Scientist: The target is 2-hydroxychromene-2-carboxylate isomerase from an Alphaproteobacteria bacterium: MSDDKRYIDYYFCLNSPWVYLAQKRLEEIASNNQATIRYFPVDLREMMLRLIGHDDPPARSDLHKAYGKLEMQRWAKRYGLPLSEKPDYYPVSQKRAACMVAAADRFGWDPAPLVFALPRACWAEDRDINDWKTLTAIAEECGFPGDVLVQAAQDSAVLEEFEDNTNRALDRGVFGIPSYVLDGEIFWGQDRLEFLDFRLTEAA

The starting nanobody, numbered sequentially along its chain, is: EVQLVESGGGLVQAGGSLRLSCAASGSISSANAVGWYRQAPGKQRVVVASINNGGITIYSNSVKGRFTISRDNAKNTVYLQMNSLKPEDTAVYYCWLWAPSGRQYWGQGTQVTVSS

The two are predicted to dock like this:
């Protein structure tokens, strides 16, 4: 089975707490099943505009919002990860952070450390992931040459790839983030990682 | 430890061309990236161009279309072809290598001066 390389196509945004909370588990699932994660940061606002005609998030009741906060705390505790109750810089545009991930990937560098560190900066460290100085520092903390990566993230080819990721997501039926795609099958939400793991183990 | 030695700097008239070379003491084929930084008088050192093992290149907007980075793995040499030079390109140019270990190396620099 040496030619049966398995790919998990991962569609996500860098301002998501679920991307932060689940990254290490996703990496563990991939490693245990000898699967390769392919990272596709997407423009969620553009996805929503194309799917439902507007880019506003759906309204949630105060009760539903309170449950969402409870769930974030549950998962943070389950994974042993710090989580800010009221992050200083949220809501925040994730486009610059997404282009950092896309640039690393395009240049042949493993983006996984960035995919963990960028949303952690927002959700656990009270940092502004829309600030180029902050993005440079985060990249350096991950072991990248931060100024090279920031320059690459502004390259028109990287911006086009970020936009193309959104088109690719829609073409594959992705309608929300985080989404994991294995052999055309979509798993939406970090709380579906157990089914992704089961599907990989079943196919082994 | 990697040593980087630049050559090819000098004085050139605006609109002219110059080719910088950087000889590495070790293999560049295994490096994560190689490239060029420059430092203009009174300014911070900034990246100009970089190239990875697969030949993917990235340029700063100020040099895109005018400068071309290339490498010769057999000679362990990195090149920067600089065309259509402007006085704003006046700087010390540093060769740079990002090793697989994560360490970054810079050369001693070569002066490029573009007269108007």
């Amino acid at each position: 089975m040496s030619d049966d390389k398995r790919y998990i196509d991962y569609y996500f945004c860098l301002n998501s707490p679920w991307v932060y909370l689940a990254q290490k588990r996703l990496e563990e699932i991939a490693s245990n099943n000898q699967a390769t994660i392919r990272y596709f940061p997407v423009d969620l606002r553009e996805m929503m505009l194309r799917l439902i005609g507007h880019d506003d998030p759906p309204a949630r009741s105060d009760l539903h919002k309170a449950y969402g906060k409870l769930e974030m705390q549950r998962w943070a505790k389950r994974y042993g990860l710090p989580l800010s109750e009221k992050p200083d810089y949220y809501p925040v545009s994730q486009k610059r952070a997404a282009c950092m991930v896309a640039a690393a990937d395009r240049f042949g560098w493993d983006p996984a450390p960035l995919v963990f560190a960028l949303p952690r900066a927002c959700w656990a460290e009270d940092r502004d992931i829309n600030d180029w100085k902050t993005l440079t520092a985060i990249a350096e903390e991950c072991g990248f040459p931060g100024d090279v990566l920031v320059q690459a993230a502004q390259d028109s080819a990287v911006l086009e790839e970020f936009e193309d990721n959104t088109n690719r997501a829609l073409d594959r039926g992705v309608f929300g983030i985080p989404s994991y795609v294995l052999d055309g099958e979509i798993f939406w939400g970090q709380d579906r990682l157990e089914f992704l793991d089961f599907r990989l183990t079943e196919a082994a | 430890e990697v040593q980087l030695v630049e050559s090819g700097g000098g004085l050139v008239q605006a609109g002219g061309s110059l080719r910088l070379s950087c000889a590495a003491s070790g293999s560049i084929s295994s490096a994560n990236a190689v490239g060029w930084y420059r430092q203009a008088p009174g300014k911070q050192r900034v990246v100009v161009a970089s190239i990875n093992n697969g030949g993917i290149t990235i340029y700063s907007n100020s040099v895109k279309g005018r400068f071309t980075i290339s490498r010769d793995n057999a000679k362990n040499t990195v090149y920067l072809q600089m065309n259509s030079l402007k006085p704003e390109d006046t700087a010390v140019y540093y060769c740079w290598l990002w090793a697989p270990s994560g360490r970054q190396y810079w050369g001693q620099g070569t002066q490029v001066t573009v007269s108007s």

All structures and binding outcomes here are computed predictions, not measurements.

Is W98F+G102F a neutral change for binding?

Colleague: No, it's predicted to be detrimental, so the starting design remains the reference. In the binder's CDR3, Phe98 keeps the tryptophan's contacts with target Trp109, Phe144 and Pro145. Phe102 reaches target Gly143 and Phe144, where glycine had no stable partner. Neighboring contacts shift, but nothing clearly explains the loss.

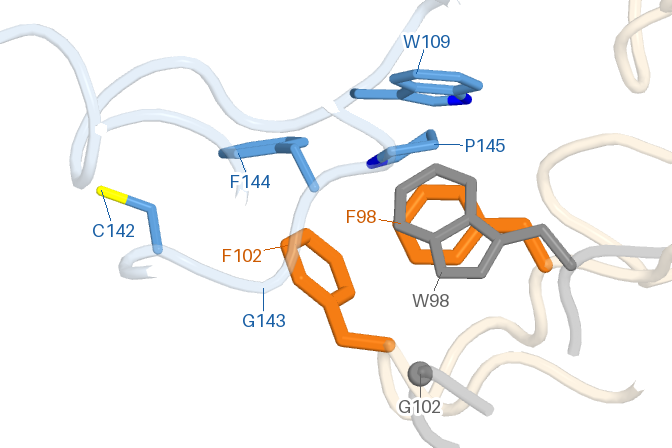
W98F+G102F near target Trp109, Gly143, Phe144 and Pro145, with old side chains gray, new ones orange and target residues blue. The close-ups each come from a single predicted structure, whose polar contacts are dashed; the description keeps to bonds found in a majority of the models.

Scientist: Is the N32K+W98F mutant a stronger binder than the reference?

Colleague: Yes, it's predicted to be stronger, and it becomes the reference. In CDR1, Asn32 only grazed target Trp109, whereas Lys32 lies against it and makes a backbone hydrogen bond. Binder Phe98 keeps target Trp109 and Pro145 but loses Phe144. Binder Ser50 and Ile56 also gain contacts with target Phe107 and Arg106, respectively. The closer hold on Trp109 may help, though neither edit is tested alone.

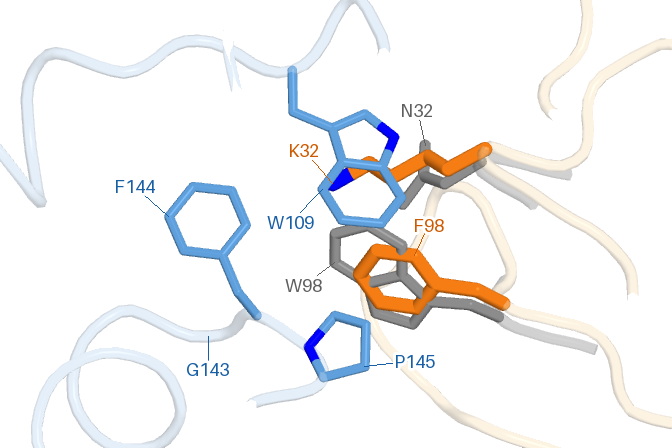
N32K+W98F beside target Trp109, Phe144 and Pro145.

Scientist: Does I56V leave binding unchanged?

Colleague: Yes, predicted binding is about the same, and Ile56 stays. Valine at this CDR2 position still meets target Arg106 and Phe107, so isoleucine's extra carbon seems to add little.

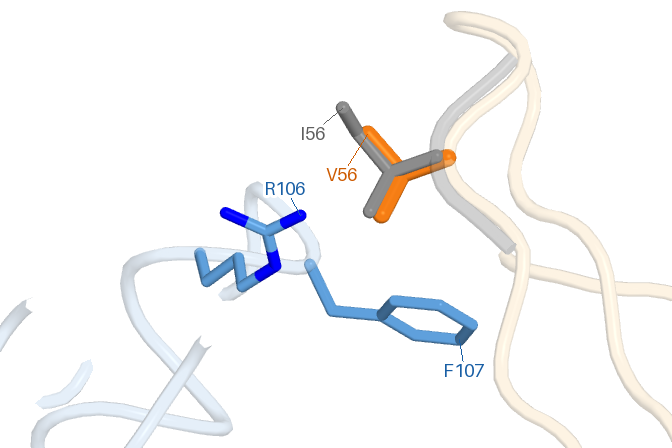
I56V beside target Arg106 and Phe107.

Scientist: Is I58H neutral?

Colleague: No, it's predicted to be highly detrimental and is dropped. Like isoleucine, histidine at this CDR2 position touches target Phe107, Gln151 and Ala152, but binder Ser50 loses Phe107. A polar ring probably suits the greasy surfaces of phenylalanine and alanine less well than a branched hydrocarbon does.

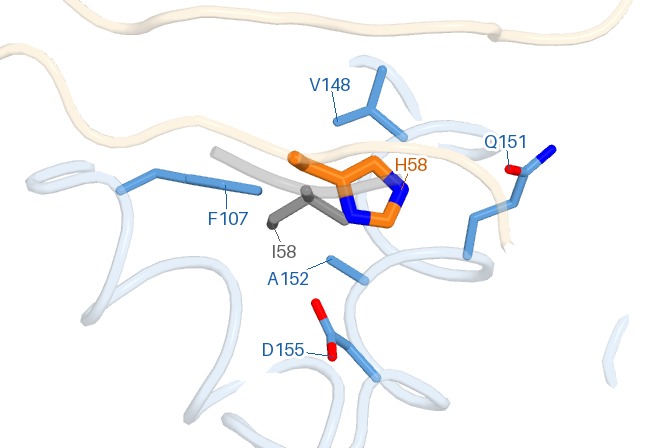
I58H among target Phe107, Gln151, Ala152 and Asp155.

Scientist: Does the S50W+F98R mutant bind more strongly than the reference?

Colleague: No, it's expected to be far weaker, so neither edit stays. Ser50 in CDR2 sat against target Phe107, and binder Phe98 against target Trp109 and Pro145. The mutant can't be placed reliably on the target. Crowding by tryptophan or a charge on a hydrophobic patch could each be responsible.

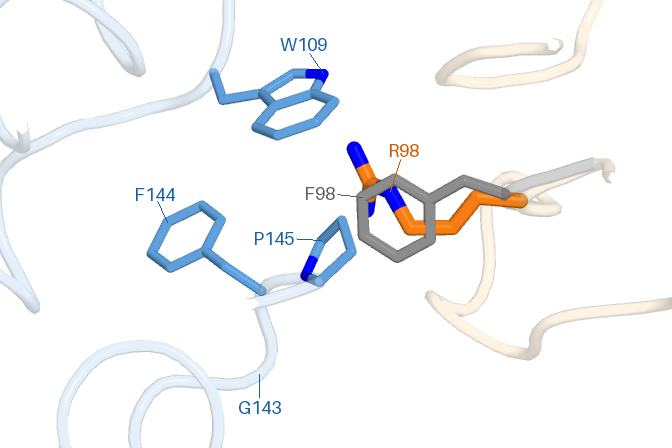
F98R, overlaid on the reference pose, near target Trp109, Phe144 and Pro145.

Scientist: Does N53S+R103N leave binding as it is?

Colleague: Yes, essentially unchanged in the prediction, and the reference stands. These CDR2 and CDR3 positions make no lasting contact with the target before or after, which probably explains their tolerance.

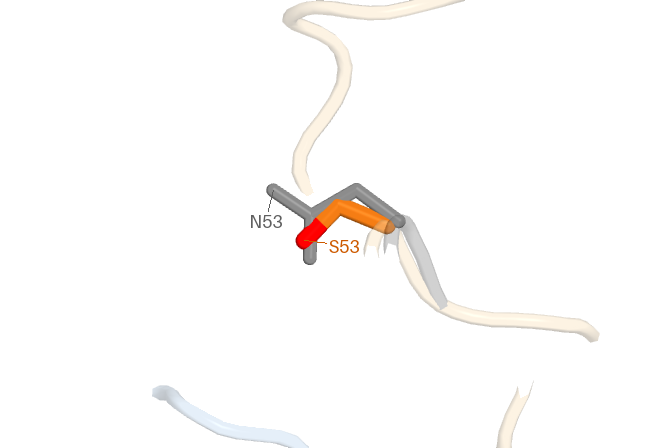
N53S, with no target residue near enough to draw.

Scientist: Is I51V neutral as far as binding goes?

Colleague: Yes, it's modelled as about neutral, and Ile51 remains. Either side chain at this CDR2 position only brushes target Phe107, so shortening it seems to cost little.

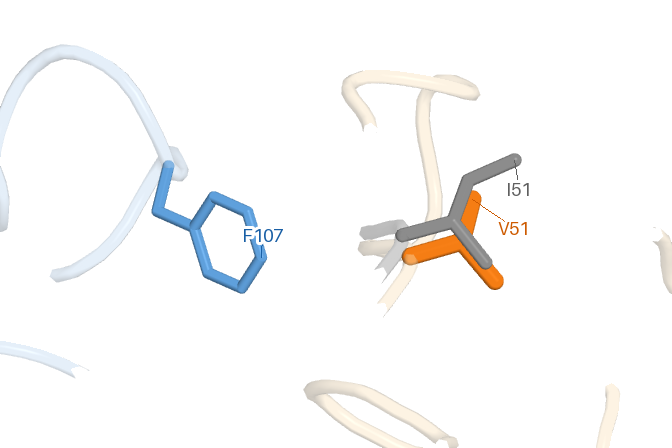
I51V with target Phe107.

Scientist: Is the A33V+S50D mutant a stronger binder?

Colleague: No, it's predicted to be much weaker and is set aside. Ala33 in CDR1 and Ser50 in CDR2 both rested against target Phe107, and the mutant has no dependable bound arrangement. Valine may crowd the ring, or aspartate may pay heavily for shedding water beside it. The pair doesn't separate those possibilities.

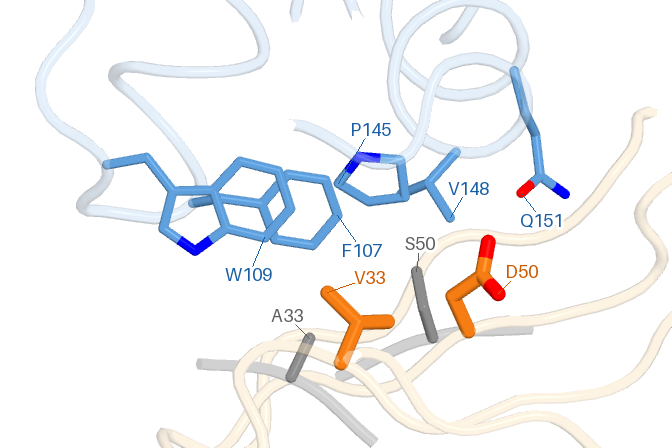
A33V+S50D near target Phe107, Trp109 and Val148.

Scientist: Does I58T+F98L leave binding unchanged?

Colleague: No, computed binding falls sharply, so the reference holds. Binder Ile58 covered target Phe107, Gln151 and Ala152, while binder Phe98 covered target Trp109 and Pro145. The new contacts are too uncertain to describe. Threonine is smaller and more polar, and leucine lacks the aromatic face, so either could weaken hydrophobic packing.

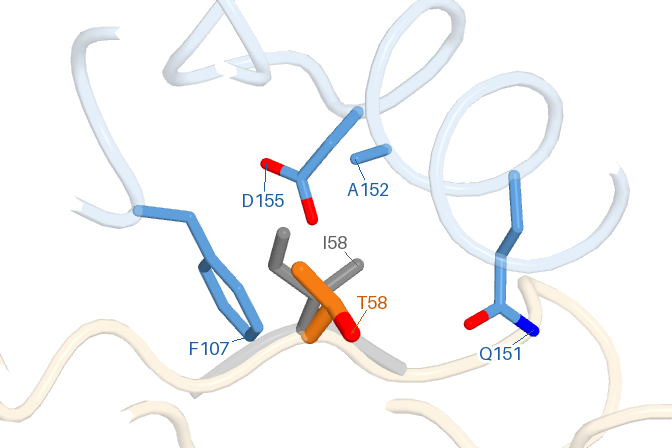
I58T, overlaid on the reference pose, near target Phe107, Gln151 and Ala152.

Scientist: Is N52R a neutral edit?

Colleague: No, it's predicted to be very harmful, and Asn52 stays. This CDR2 asparagine lies against target Phe107 and hydrogen-bonds to its backbone. With arginine, no trustworthy complex emerges. Hydrogen bonds depend on distance and angle, and the long, charged side chain probably can't reproduce the short amide's fit.

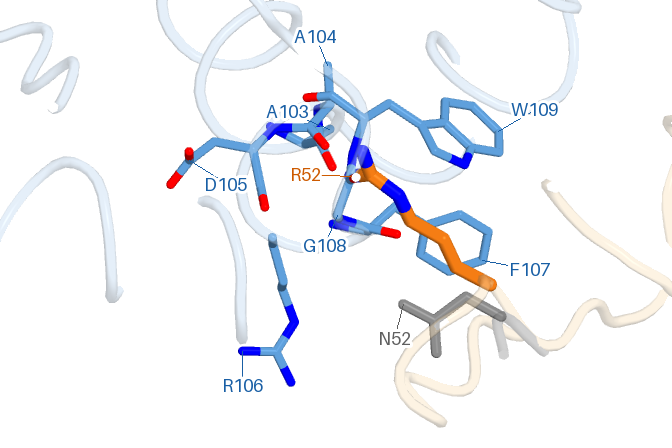
N52R, overlaid on the reference pose, near target Arg106, Phe107 and Gly108.

Scientist: Is the Y59N mutant stronger than the reference?

Colleague: No, predicted binding is equivalent, and Tyr59 is retained. Both residues at this CDR2 position merely skim target Gln151 and Asp155, suggesting that the ring contributes little there.

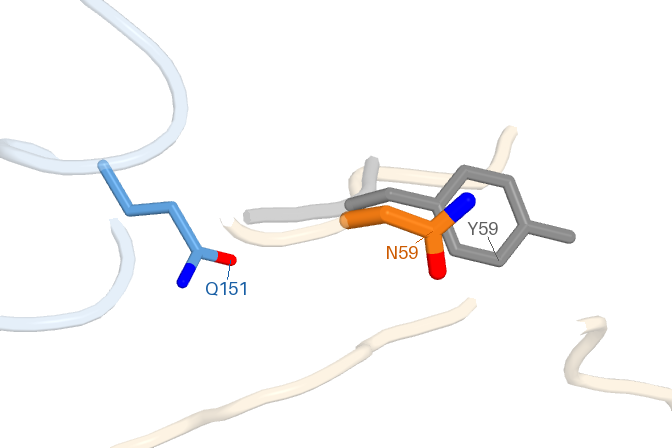
Y59N with target Gln151.

Scientist: Does S50T+G102F leave binding unchanged?

Colleague: No, predicted binding goes up, and this mutant becomes the reference. Binder Thr50 keeps serine's contact with target Phe107 and, with one more methyl group, also reaches Val148. Binder Phe102 meets target Gly143 and Phe144, which glycine didn't engage, and binder Phe98 regains Phe144. The extra hydrophobic packing plausibly helps. However, G102F also appeared in the unfavorable first mutant, and neither edit can be credited alone.

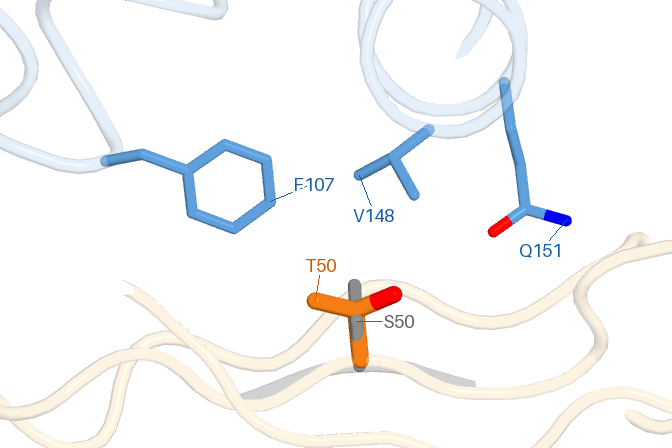
S50T beside target Phe107, Val148 and Gln151.

Scientist: Is I56F a neutral change?

Colleague: No, it's predicted to be beneficial and joins the reference. Its target partners are still Arg106 and Phe107. Since valine and isoleucine performed alike here, the gain may come from the broad aromatic face, which can lie favorably against both an arginine and another ring.

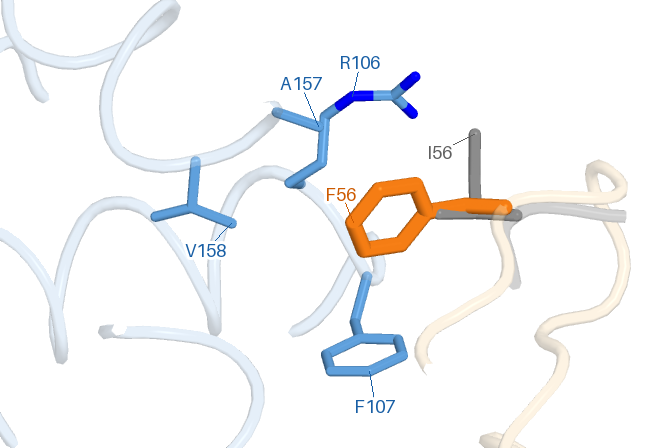
I56F near target Arg106, Phe107, Ala157 and Val158.

Scientist: Is the K32R mutant a stronger binder than that reference?

Colleague: No, it's modelled as equivalent, so Lys32 stays. Arginine preserves both the packing against target Trp109 and the backbone hydrogen bond. Either long, positively charged side chain appears to serve.

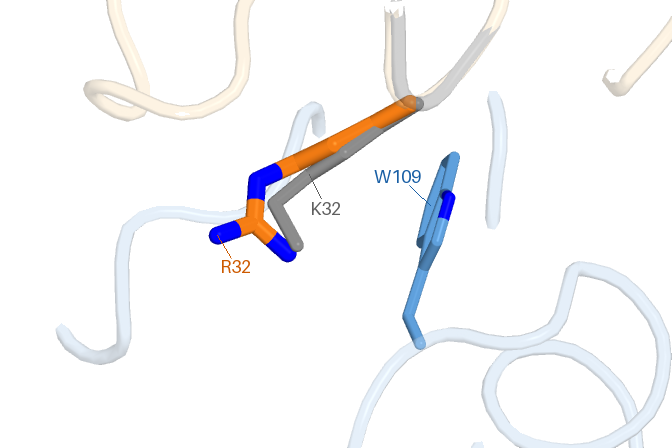
K32R beside target Trp109.

Scientist: Does F56R+I58H leave binding where it is?

Colleague: No, predicted binding drops steeply, and both edits are discarded. Binder Arg56 loses target Phe107 and brings its positive charge close to target Arg106. Binder His58 keeps target Phe107 and Ala152, trades Gln151 for Arg106, and hydrogen-bonds to Asp155, which isoleucine simply touched. Charge repulsion may contribute, but I58H was already very unfavorable alone, so arginine's share is uncertain.

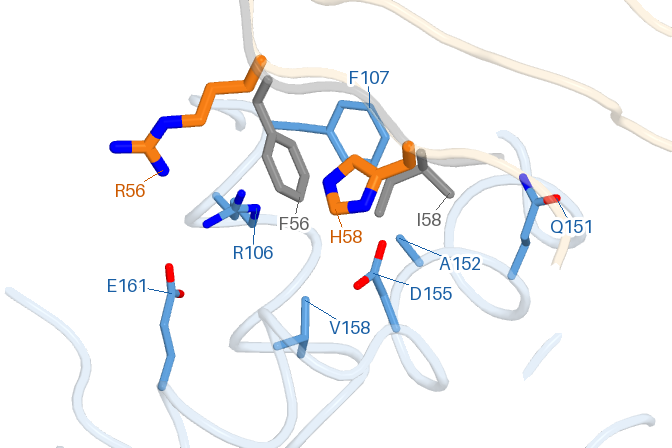
F56R+I58H among target Arg106, Phe107, Ala152 and Asp155.

Scientist: Is Y59N neutral on the current reference?

Colleague: Yes, it's again predicted to be about neutral and isn't adopted. Tyrosine and asparagine both have only glancing contact with target Gln151, as fits a peripheral position.

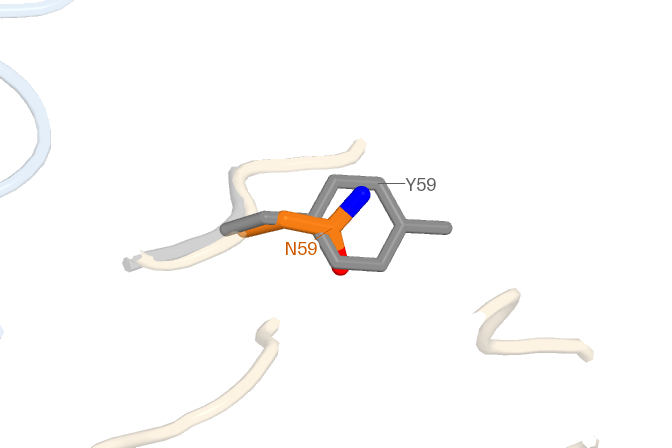
Y59N, with no target residue within drawing distance.

Scientist: Which design comes out best overall?

Colleague: The one carrying N32K+S50T+I56F+W98F+G102F. It's predicted to bind far better than the starting nanobody, with a confidently modelled interface. Its sequence is: EVQLVESGGGLVQAGGSLRLSCAASGSISSAKAVGWYRQAPGKQRVVVATINNGGFTIYSNSVKGRFTISRDNAKNTVYLQMNSLKPEDTAVYYCWLFAPSFRQYWGQGTQVTVSS

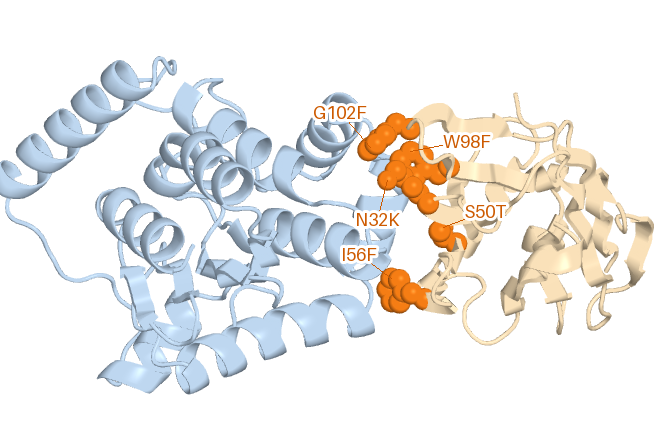
The whole final complex, with the target pale blue, the binder pale orange and side chains that differ from the start as orange spheres.

Scientist: What does this target want from a binder?

Colleague: The predictions favor close, largely nonpolar packing around target Phe107. On the binder, that means an aromatic ring at 56, hydrophobic isoleucine at 58, small uncharged residues such as Ala33 and Thr50, and Asn52 for its hydrogen bond to the target backbone. Lysine or arginine at binder position 32 suits target Trp109, while binder Trp96, Phe98 and Phe102 cover the target loop from Gly143 to Pro145.

The framework takes part too, though no edit tests it. Binder Tyr37 hydrogen-bonds to target Asp147, binder Val47 meets target Val148 and Gln151, and binder Lys64 forms a salt bridge with target Asp155. Binder positions 51, 53, 59 and 103 tolerate the edits tried.

The predictions argue most directly against arginine at binder position 52 and histidine at 58. Less certainly, because those edits came in pairs, they discourage bulk or charge at 50, a larger residue at 33, positive charge at 56, threonine at 58, and giving up the aromatic ring at 98.